Scientist: The target is an SCP2 domain-containing protein from Actinomadura.

Target sequence: MSAAVSDAHHLTGDLLDRAIVLLEADPQRDRWRSARIGLSETPGPDLLLVVDRGTVRRAGDGQDGADLKQIRIVGTADEWKPILAGLHGGLHRAWRYHLLRFEGDSVALLDLWKTIWRLGDALADAYRRN

Starting minibinder: SRSEREAKILSELYEETDPIFDEMDRELAKAGGDKEAREKILDKFDKKIEPVIEKYKRKLLEI

Co-folded model of the target and the binder:
Amino acid sequence: MSAAVSDAHHLTGDLLDRAIVLLEADPQRDRWRSARIGLSETPGPDLLLVVDRGTVRRAGDGQDGADLKQIRIVGTADEWKPILAGLHGGLHRAWRYHLLRFEGDSVALLDLWKTIWRLGDALADAYRRN
Amino acid sequence: SRSEREAKILSELYEETDPIFDEMDRELAKAGGDKEAREKILDKFDKKIEPVIEKYKRKLLEI
């Protein structure tokens, strides 16, 4: 068993890629509001997700999705772990109870509540499956 | 201040939506892994939540 397990990097690019597969399989994805979403497990670089007119993908570069509404969801590894493990009812509760920091325009955040719920559900499902 | 007015509006939103989300979470728990039932529950609660969200969006735009 490697020391990497004890380093607590829970919000990984691989995890997000697996969550994207689940989101792309969702038959309701055309209803989701478009956004560029930063996911930050500090310290470390952001992972960037683009939801755009029914597609869901990692951002290709810093310009990808730059014209969309932008939000950022920020936490430490200790804060992300229980959310990913499903212990607090997902990202919509993390927002309400301030378990993670949600950065961005408040109107944009309100427009995105379904997208945030779906993202949290897919992340937890991906995390549970390895 | 503007940030204080924003925080108050969001606090009121949370108080109004918390019981709706709690009810949704209870229904989702009953549905378990039934994906079709989960989607119907989410659609049902979207209709309950949307008018509240729109009310508070308007309030936020007015500060």
């Amino acid at each position: 068993m490697s020391a990497a397990v004890s380093d607590a990097h829970h919000l990984t690019g691989d995890l997000l890629d697996r969550a994207i597969v689940l989101l792309e399989a969702d038959p309701q994805r055309d209803r989701w509001r478009s956004a560029r979403i930063g996911l930050s497990e500090t310290p470390g670089p952001d992972l960037l997700l683009v939801v755009d007119r029914g597609t869901v993908r990692r951002a290709g570069d810093g310009q990808d999705g730059a014209d969309l509404k932008q939000i950022r969801i920020v936490g430490t590894a200790d804060e992300w772990k229980p959310i990913l493990a499903g212990l607090h009812g997902g990202l919509h509760r993390a927002w309400r109870y301030h378990l993670l920091r949600f950065e961005g325009d408040s109107v944009a955040l309100l427009d995105l509540w379904k997208t945030i719920w779906r993202l949290g559900d897919a992340l937890a499902d991906a995390y549970r499956r390895n | 201040s503007r940030s204080e007015r924003e925080a108050k509006i969001l606090s009121e939103l949370y108080e109004e939506t918390d019981p709706i989300f709690d009810e949704m979470d209870r229904e989702l728990a009953k549905a378990g892994g039934d994906k079709e039932a989960r989607e119907k529950i989410l659609d049902k609660f979207d209709k309950k939540i949307e008018p509240v969200i729109e009310k508070y969006k308007r309030k936020l735009l007015e500060i």

All structures and effects here come from a computer model's assessment of the interface, not from measurement.

What does L to K at binder position 42 do?

Colleague: It is predicted to improve binding, and this mutant becomes the current lead. The leucine, in helix 2, rests against target W117. Lysine keeps that contact and adds a salt bridge to target D121, which binder R38 gives up. Its long carbon chain and charged tip seem to suit an aromatic ring beside an acid, even with the target's positive R118 nearby.

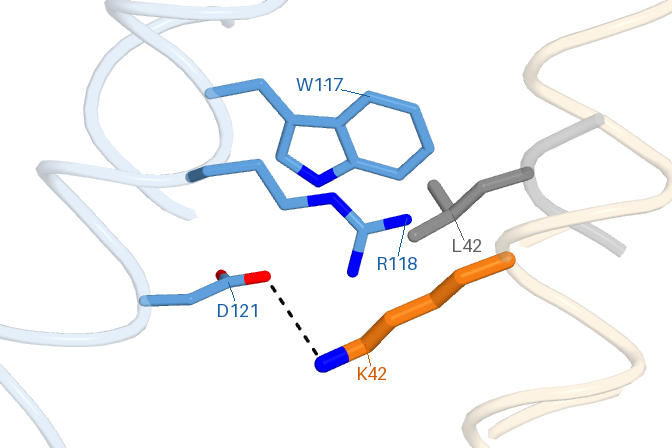
L to K at position 42, with the old side chain in gray, the new one in orange, and target W117, R118 and D121 in blue. Here and below, any dashes link polar atoms that lie close in one sampled model; some don't hold up in repeat predictions, and the text doesn't count them.

Scientist: How about E to N at position 39, on the same helix?

Colleague: That mutation is predicted to impair binding. The glutamate forms a salt bridge with target R118, while the shorter, neutral asparagine finds no lasting partner. Losing the charge pair is the likely cost, and E39 stays.

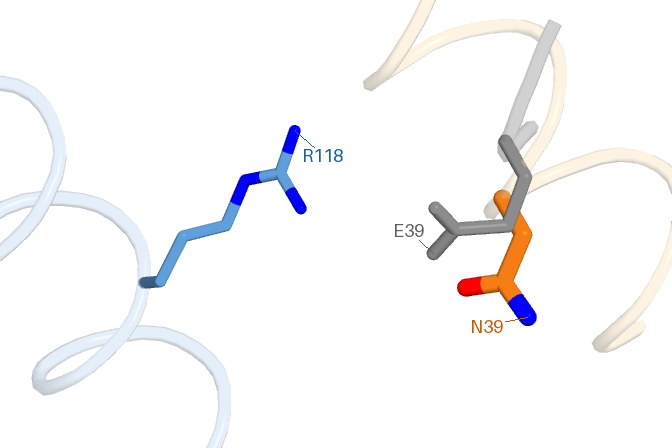
E to N at position 39, shown with target R118.

Scientist: And E to N at position 6, in helix 1?

Colleague: Predicted binding is severely impaired, so the lead is unchanged. Binder E6 makes a hydrogen bond to target S106, and asparagine holds no consistent contact with the target. Being a carbon shorter, it may simply fail to reach.

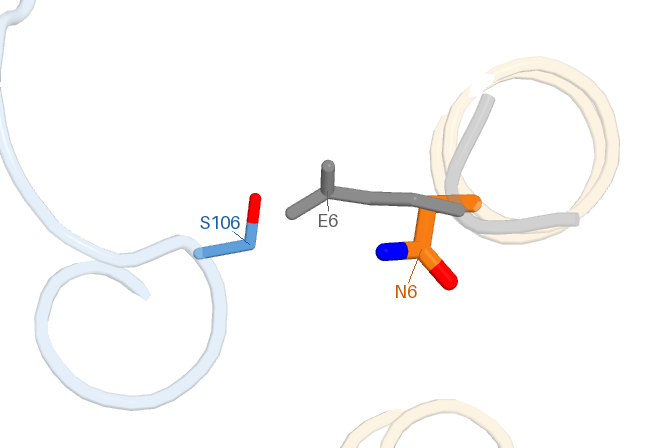
E to N at position 6, shown with target S106.

Scientist: What happens with K to W at position 35?

Colleague: It is predicted to impair binding and is dropped. This helix 2 lysine sits near target R129, another positive charge. Tryptophan removes that pairing but only grazes target D125. The contacts don't really explain the loss, though a large ring left mostly exposed may contribute.

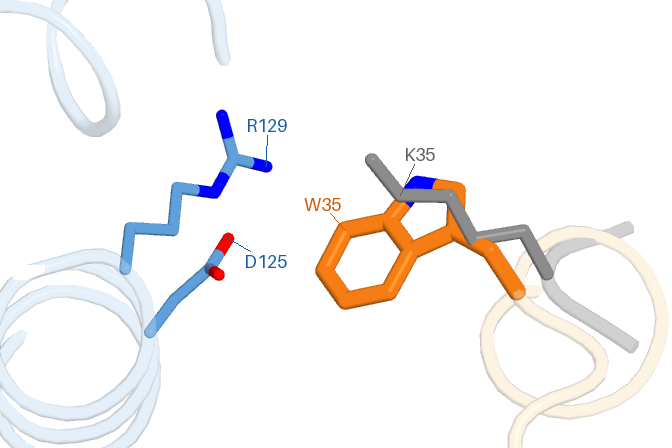
K to W at position 35, with target D125 and R129.

Scientist: What about E to Q at position 6?

Colleague: The prediction is impaired binding, though less so than with asparagine. Glutamine matches glutamate in length and preserves the hydrogen bond to target S106, but carries no charge. Together, the two mutants suggest that both reach and negative charge matter here. The lead keeps E6.

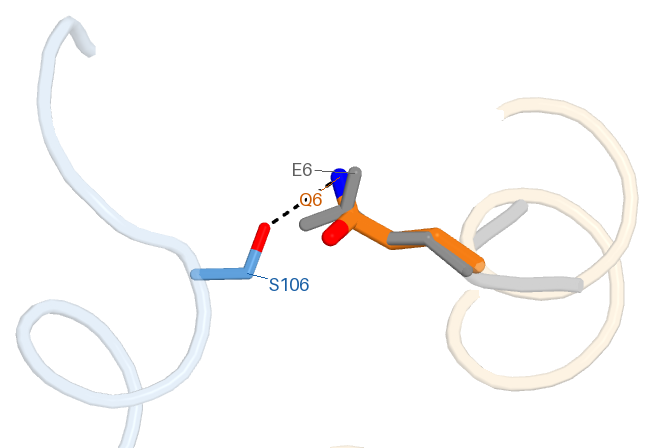
E to Q at position 6, alongside target S106.

Scientist: Suppose Y to F at position 14 comes together with K to I at position 57?

Colleague: The pair is predicted to improve binding, and both mutations enter the current lead. In helix 1, Y14 lies against target R96; phenylalanine, lacking the hydroxyl, touches target W95 as well. In helix 2, K57 contacts target V107, L110 and D111, forming a salt bridge with the last, but sits near the target's positive R33. Isoleucine retains contact with L110 and D111 and sheds both the bridge and the repulsion. Greater hydrophobicity may suit either site, but neither mutation can be credited alone.

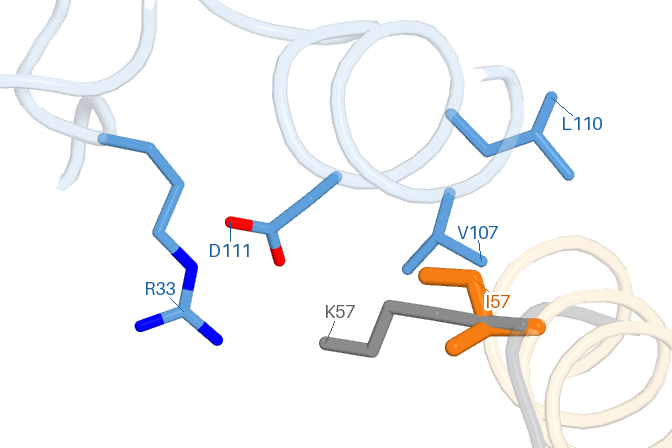
K to I at position 57, with target R33, V107, L110 and D111.

Scientist: How does E to W at position 6 fare when combined with L to W at position 10?

Colleague: This mutant is predicted to impair binding greatly and is set aside. Binder W6 still hydrogen-bonds to target S106. Binder W10 keeps the leucine's contact with target W95 and extends to S106 and L110, while binder F14 loses touch with W95. Two bulky rings may crowd helix 1, and the charge at position 6 is gone again, but these effects can't be separated.

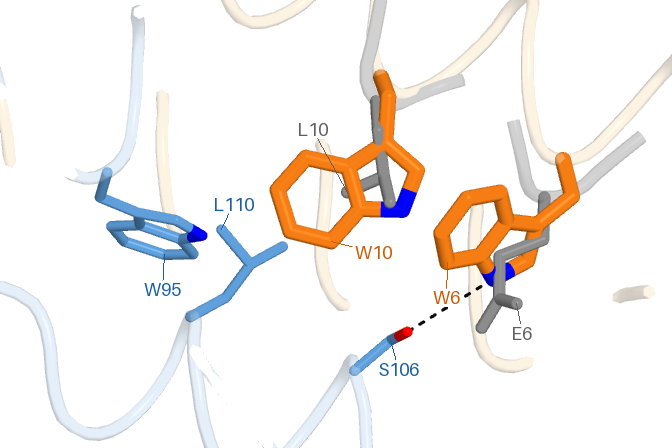
E to W at position 6 and L to W at position 10, with target W95, S106 and L110.

Scientist: What does F to W at position 21 do?

Colleague: Binding is predicted to improve, making this the current lead. The phenylalanine in helix 1 meets target H92 and R93. Tryptophan holds on to both and also reaches target W113 and W117, so its larger ring system probably fills this aromatic patch more completely. Binder L13 and F14 also come into contact with W113, while binder I49 loses it.

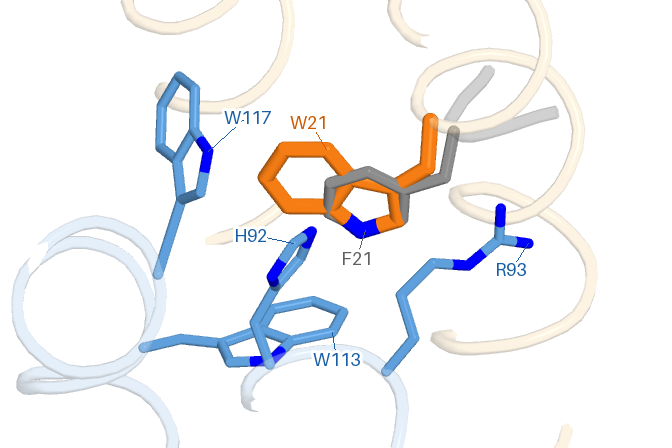
F to W at position 21, among target H92, R93, W113 and W117.

Scientist: And I to L at position 57?

Colleague: Predicted binding is essentially unchanged, so I57 stays. Leucine touches target L110 and D111, as isoleucine does, and adds V107. Meanwhile, some contacts with target W113 pass from binder helix 1 to helix 2. The site appears to accept either branching pattern.

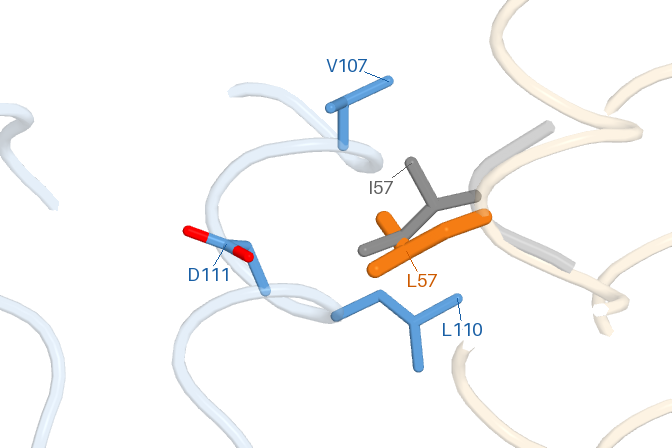
I to L at position 57, with target V107, L110 and D111.

Scientist: What comes of D to E at position 18?

Colleague: It makes little difference to predicted binding, and the lead retains D18. Either acid forms salt bridges from helix 1 to target R93 and R96. The longer glutamate also hydrogen-bonds to target Y97 without evident benefit, which suggests that the charge pairing is what counts.

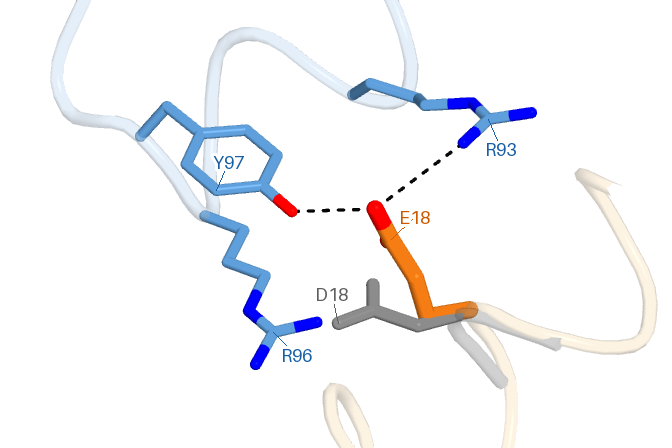
D to E at position 18, with target R93, R96 and Y97.

Scientist: How about E to L at position 39?

Colleague: That is predicted to impair binding, so it isn't kept. Leucine settles against target P27 and removes a negative charge near target D26, but forfeits the salt bridge to R118. Binder D46 also loses contact with target W117. Both neutral replacements at position 39 fall short, pointing to the bridge as the useful feature.

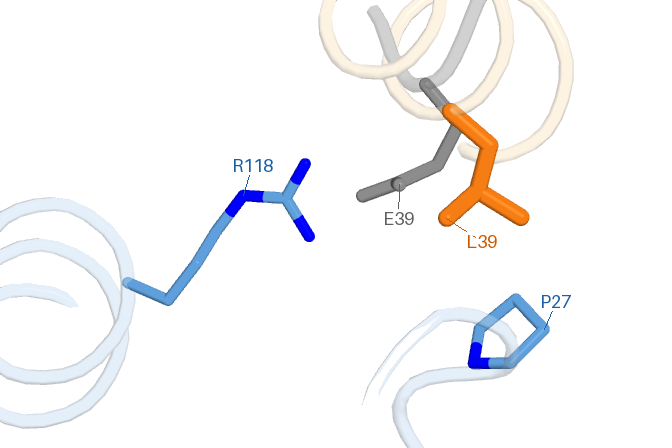
E to L at position 39, with target P27 and R118.

Scientist: What is the effect of D to Y at position 25?

Colleague: A large impairment of binding is predicted, and D25 stays. This helix 1 aspartate pairs with target R93. Tyrosine instead lies against target G89 and H92, hydrogen-bonding to the glycine's backbone and to the histidine. Binder L13, F14 and T17 all lose contact with target W113. The new bonds apparently can't make up for the missing salt bridge and disturbed packing.

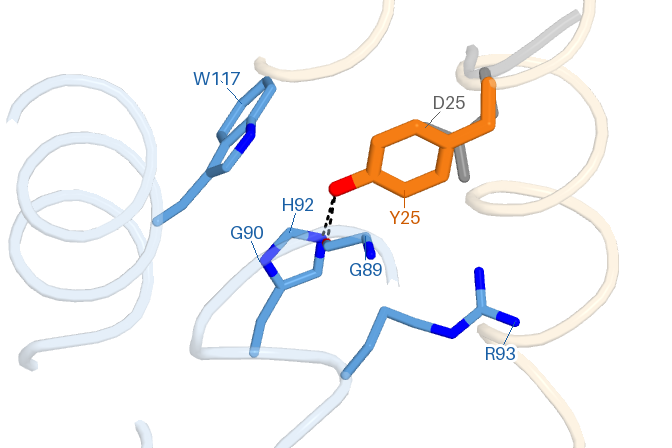
D to Y at position 25, with target G89, G90, H92, R93 and W117.

Scientist: And D to W at position 18?

Colleague: It is predicted to impair binding sharply, leaving the lead as it is. Tryptophan spreads over target R93, R96 and Y97 but cannot form the aspartate's salt bridges. Helix 1 also loses some contacts with target W95 and W113. Since glutamate is tolerated here, the lost charge, the added bulk or both are probably responsible.

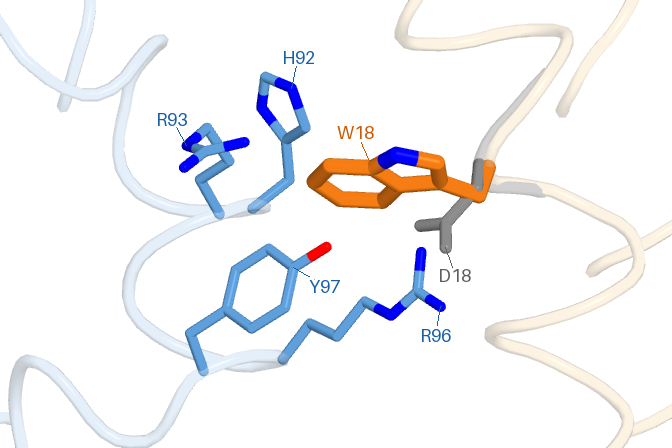
D to W at position 18, with target H92, R93, R96 and Y97.

Scientist: What about W to T at position 21 together with I to Q at position 49?

Colleague: Predicted binding is heavily impaired, and neither mutation is carried forward. Threonine touches only target R93, giving up H92, W113 and W117. In helix 2, position 49 trades contact with target K114 for packing and a hydrogen bond with W113. Salt bridges from binder D18 to target R93 and from binder D43 to target R31 also vanish. Removing the large ring is a plausible cause, given the earlier gain from W21, but the glutamine may share the blame.

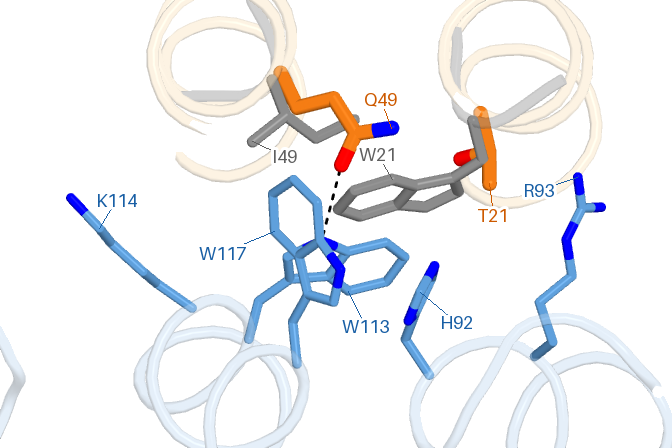
W to T at position 21 and I to Q at position 49, with target H92, R93, W113, K114 and W117.

Scientist: How does L to I at position 13 fare?

Colleague: Binding is predicted to stay about level, so L13 remains. Both side chains reach from helix 1 to target L110 and W113. They share size and hydrophobicity, which probably makes them interchangeable here.

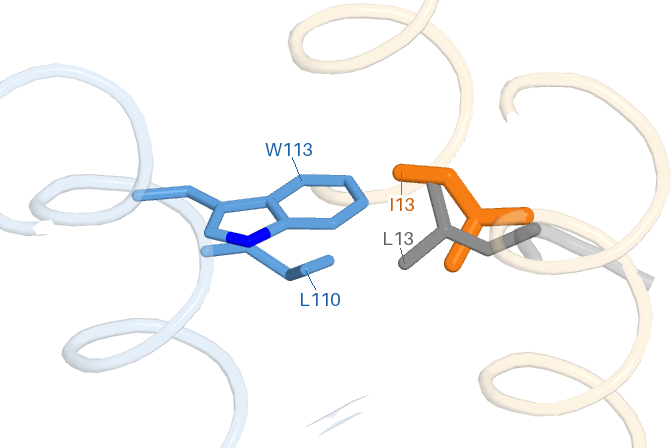
L to I at position 13, with target L110 and W113.

Scientist: What does I to V at position 53 do?

Colleague: No appreciable change in binding is predicted, and the lead keeps I53. In helix 2, the smaller valine still meets target L110 and W113 but no longer K114. Binder I49 and E50 gain contact with W113 as L13, F14 and T17 lose it, so the shifts may cancel out.

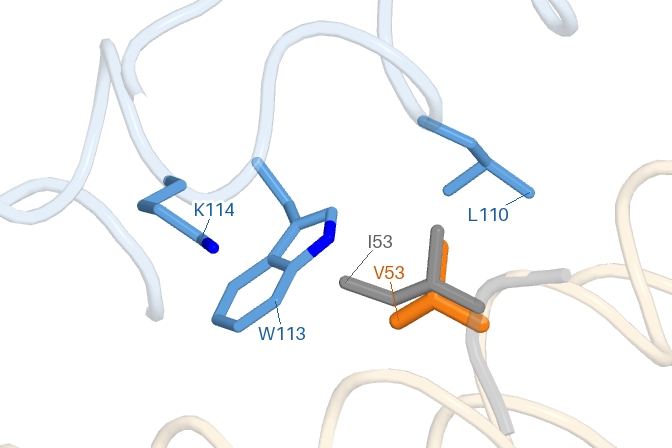
I to V at position 53, with target L110, W113 and K114.

Scientist: Which design comes out best overall?

Colleague: The one combining L to K at position 42, Y to F at position 14, K to I at position 57 and F to W at position 21. Together these are predicted to improve binding greatly over the start, and the interface is modelled with confidence.

Final sequence: SRSEREAKILSELFEETDPIWDEMDRELAKAGGDKEAREKIKDKFDKKIEPVIEKYIRKLLEI

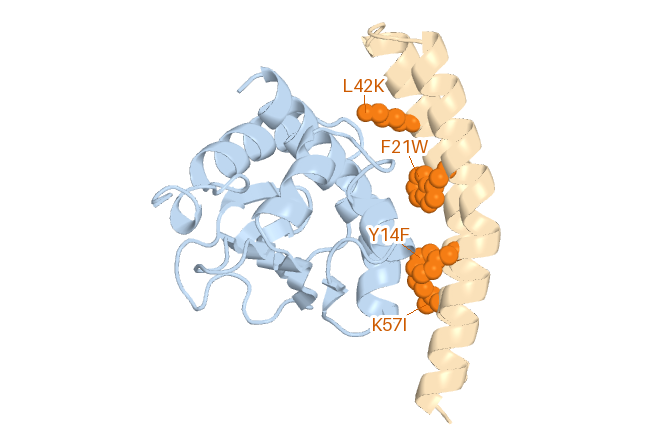
The whole final complex, with the target in pale blue, the binder in pale orange and the side chains that differ from the start as orange spheres.

Scientist: So what does this target want from a binder?

Colleague: The predictions favor a hydrophobic center bordered by matched charges. Tryptophan at binder position 21 spans target H92, R93, W113 and W117. Binder F14 lies against target W95, R96 and W113, and aliphatic side chains at 13, 53 and 57 gather around target L110, with some freedom in their shape.

Around that center, they favor acids at binder positions 18 and 25 for target R93, with 18 also reaching R96. Glutamate is preferred at 39 for target R118 and at 6 for target S106, and lysine at 42 for target W117 and D121.

They argue against neutralizing those acids, against tryptophan at 35 and, less certainly because the mutations come in pairs, against a small residue at 21 or extra bulk at 10. A large ring helps where it extends existing aromatic packing, but predicted binding suffers badly where one replaces a salt bridge.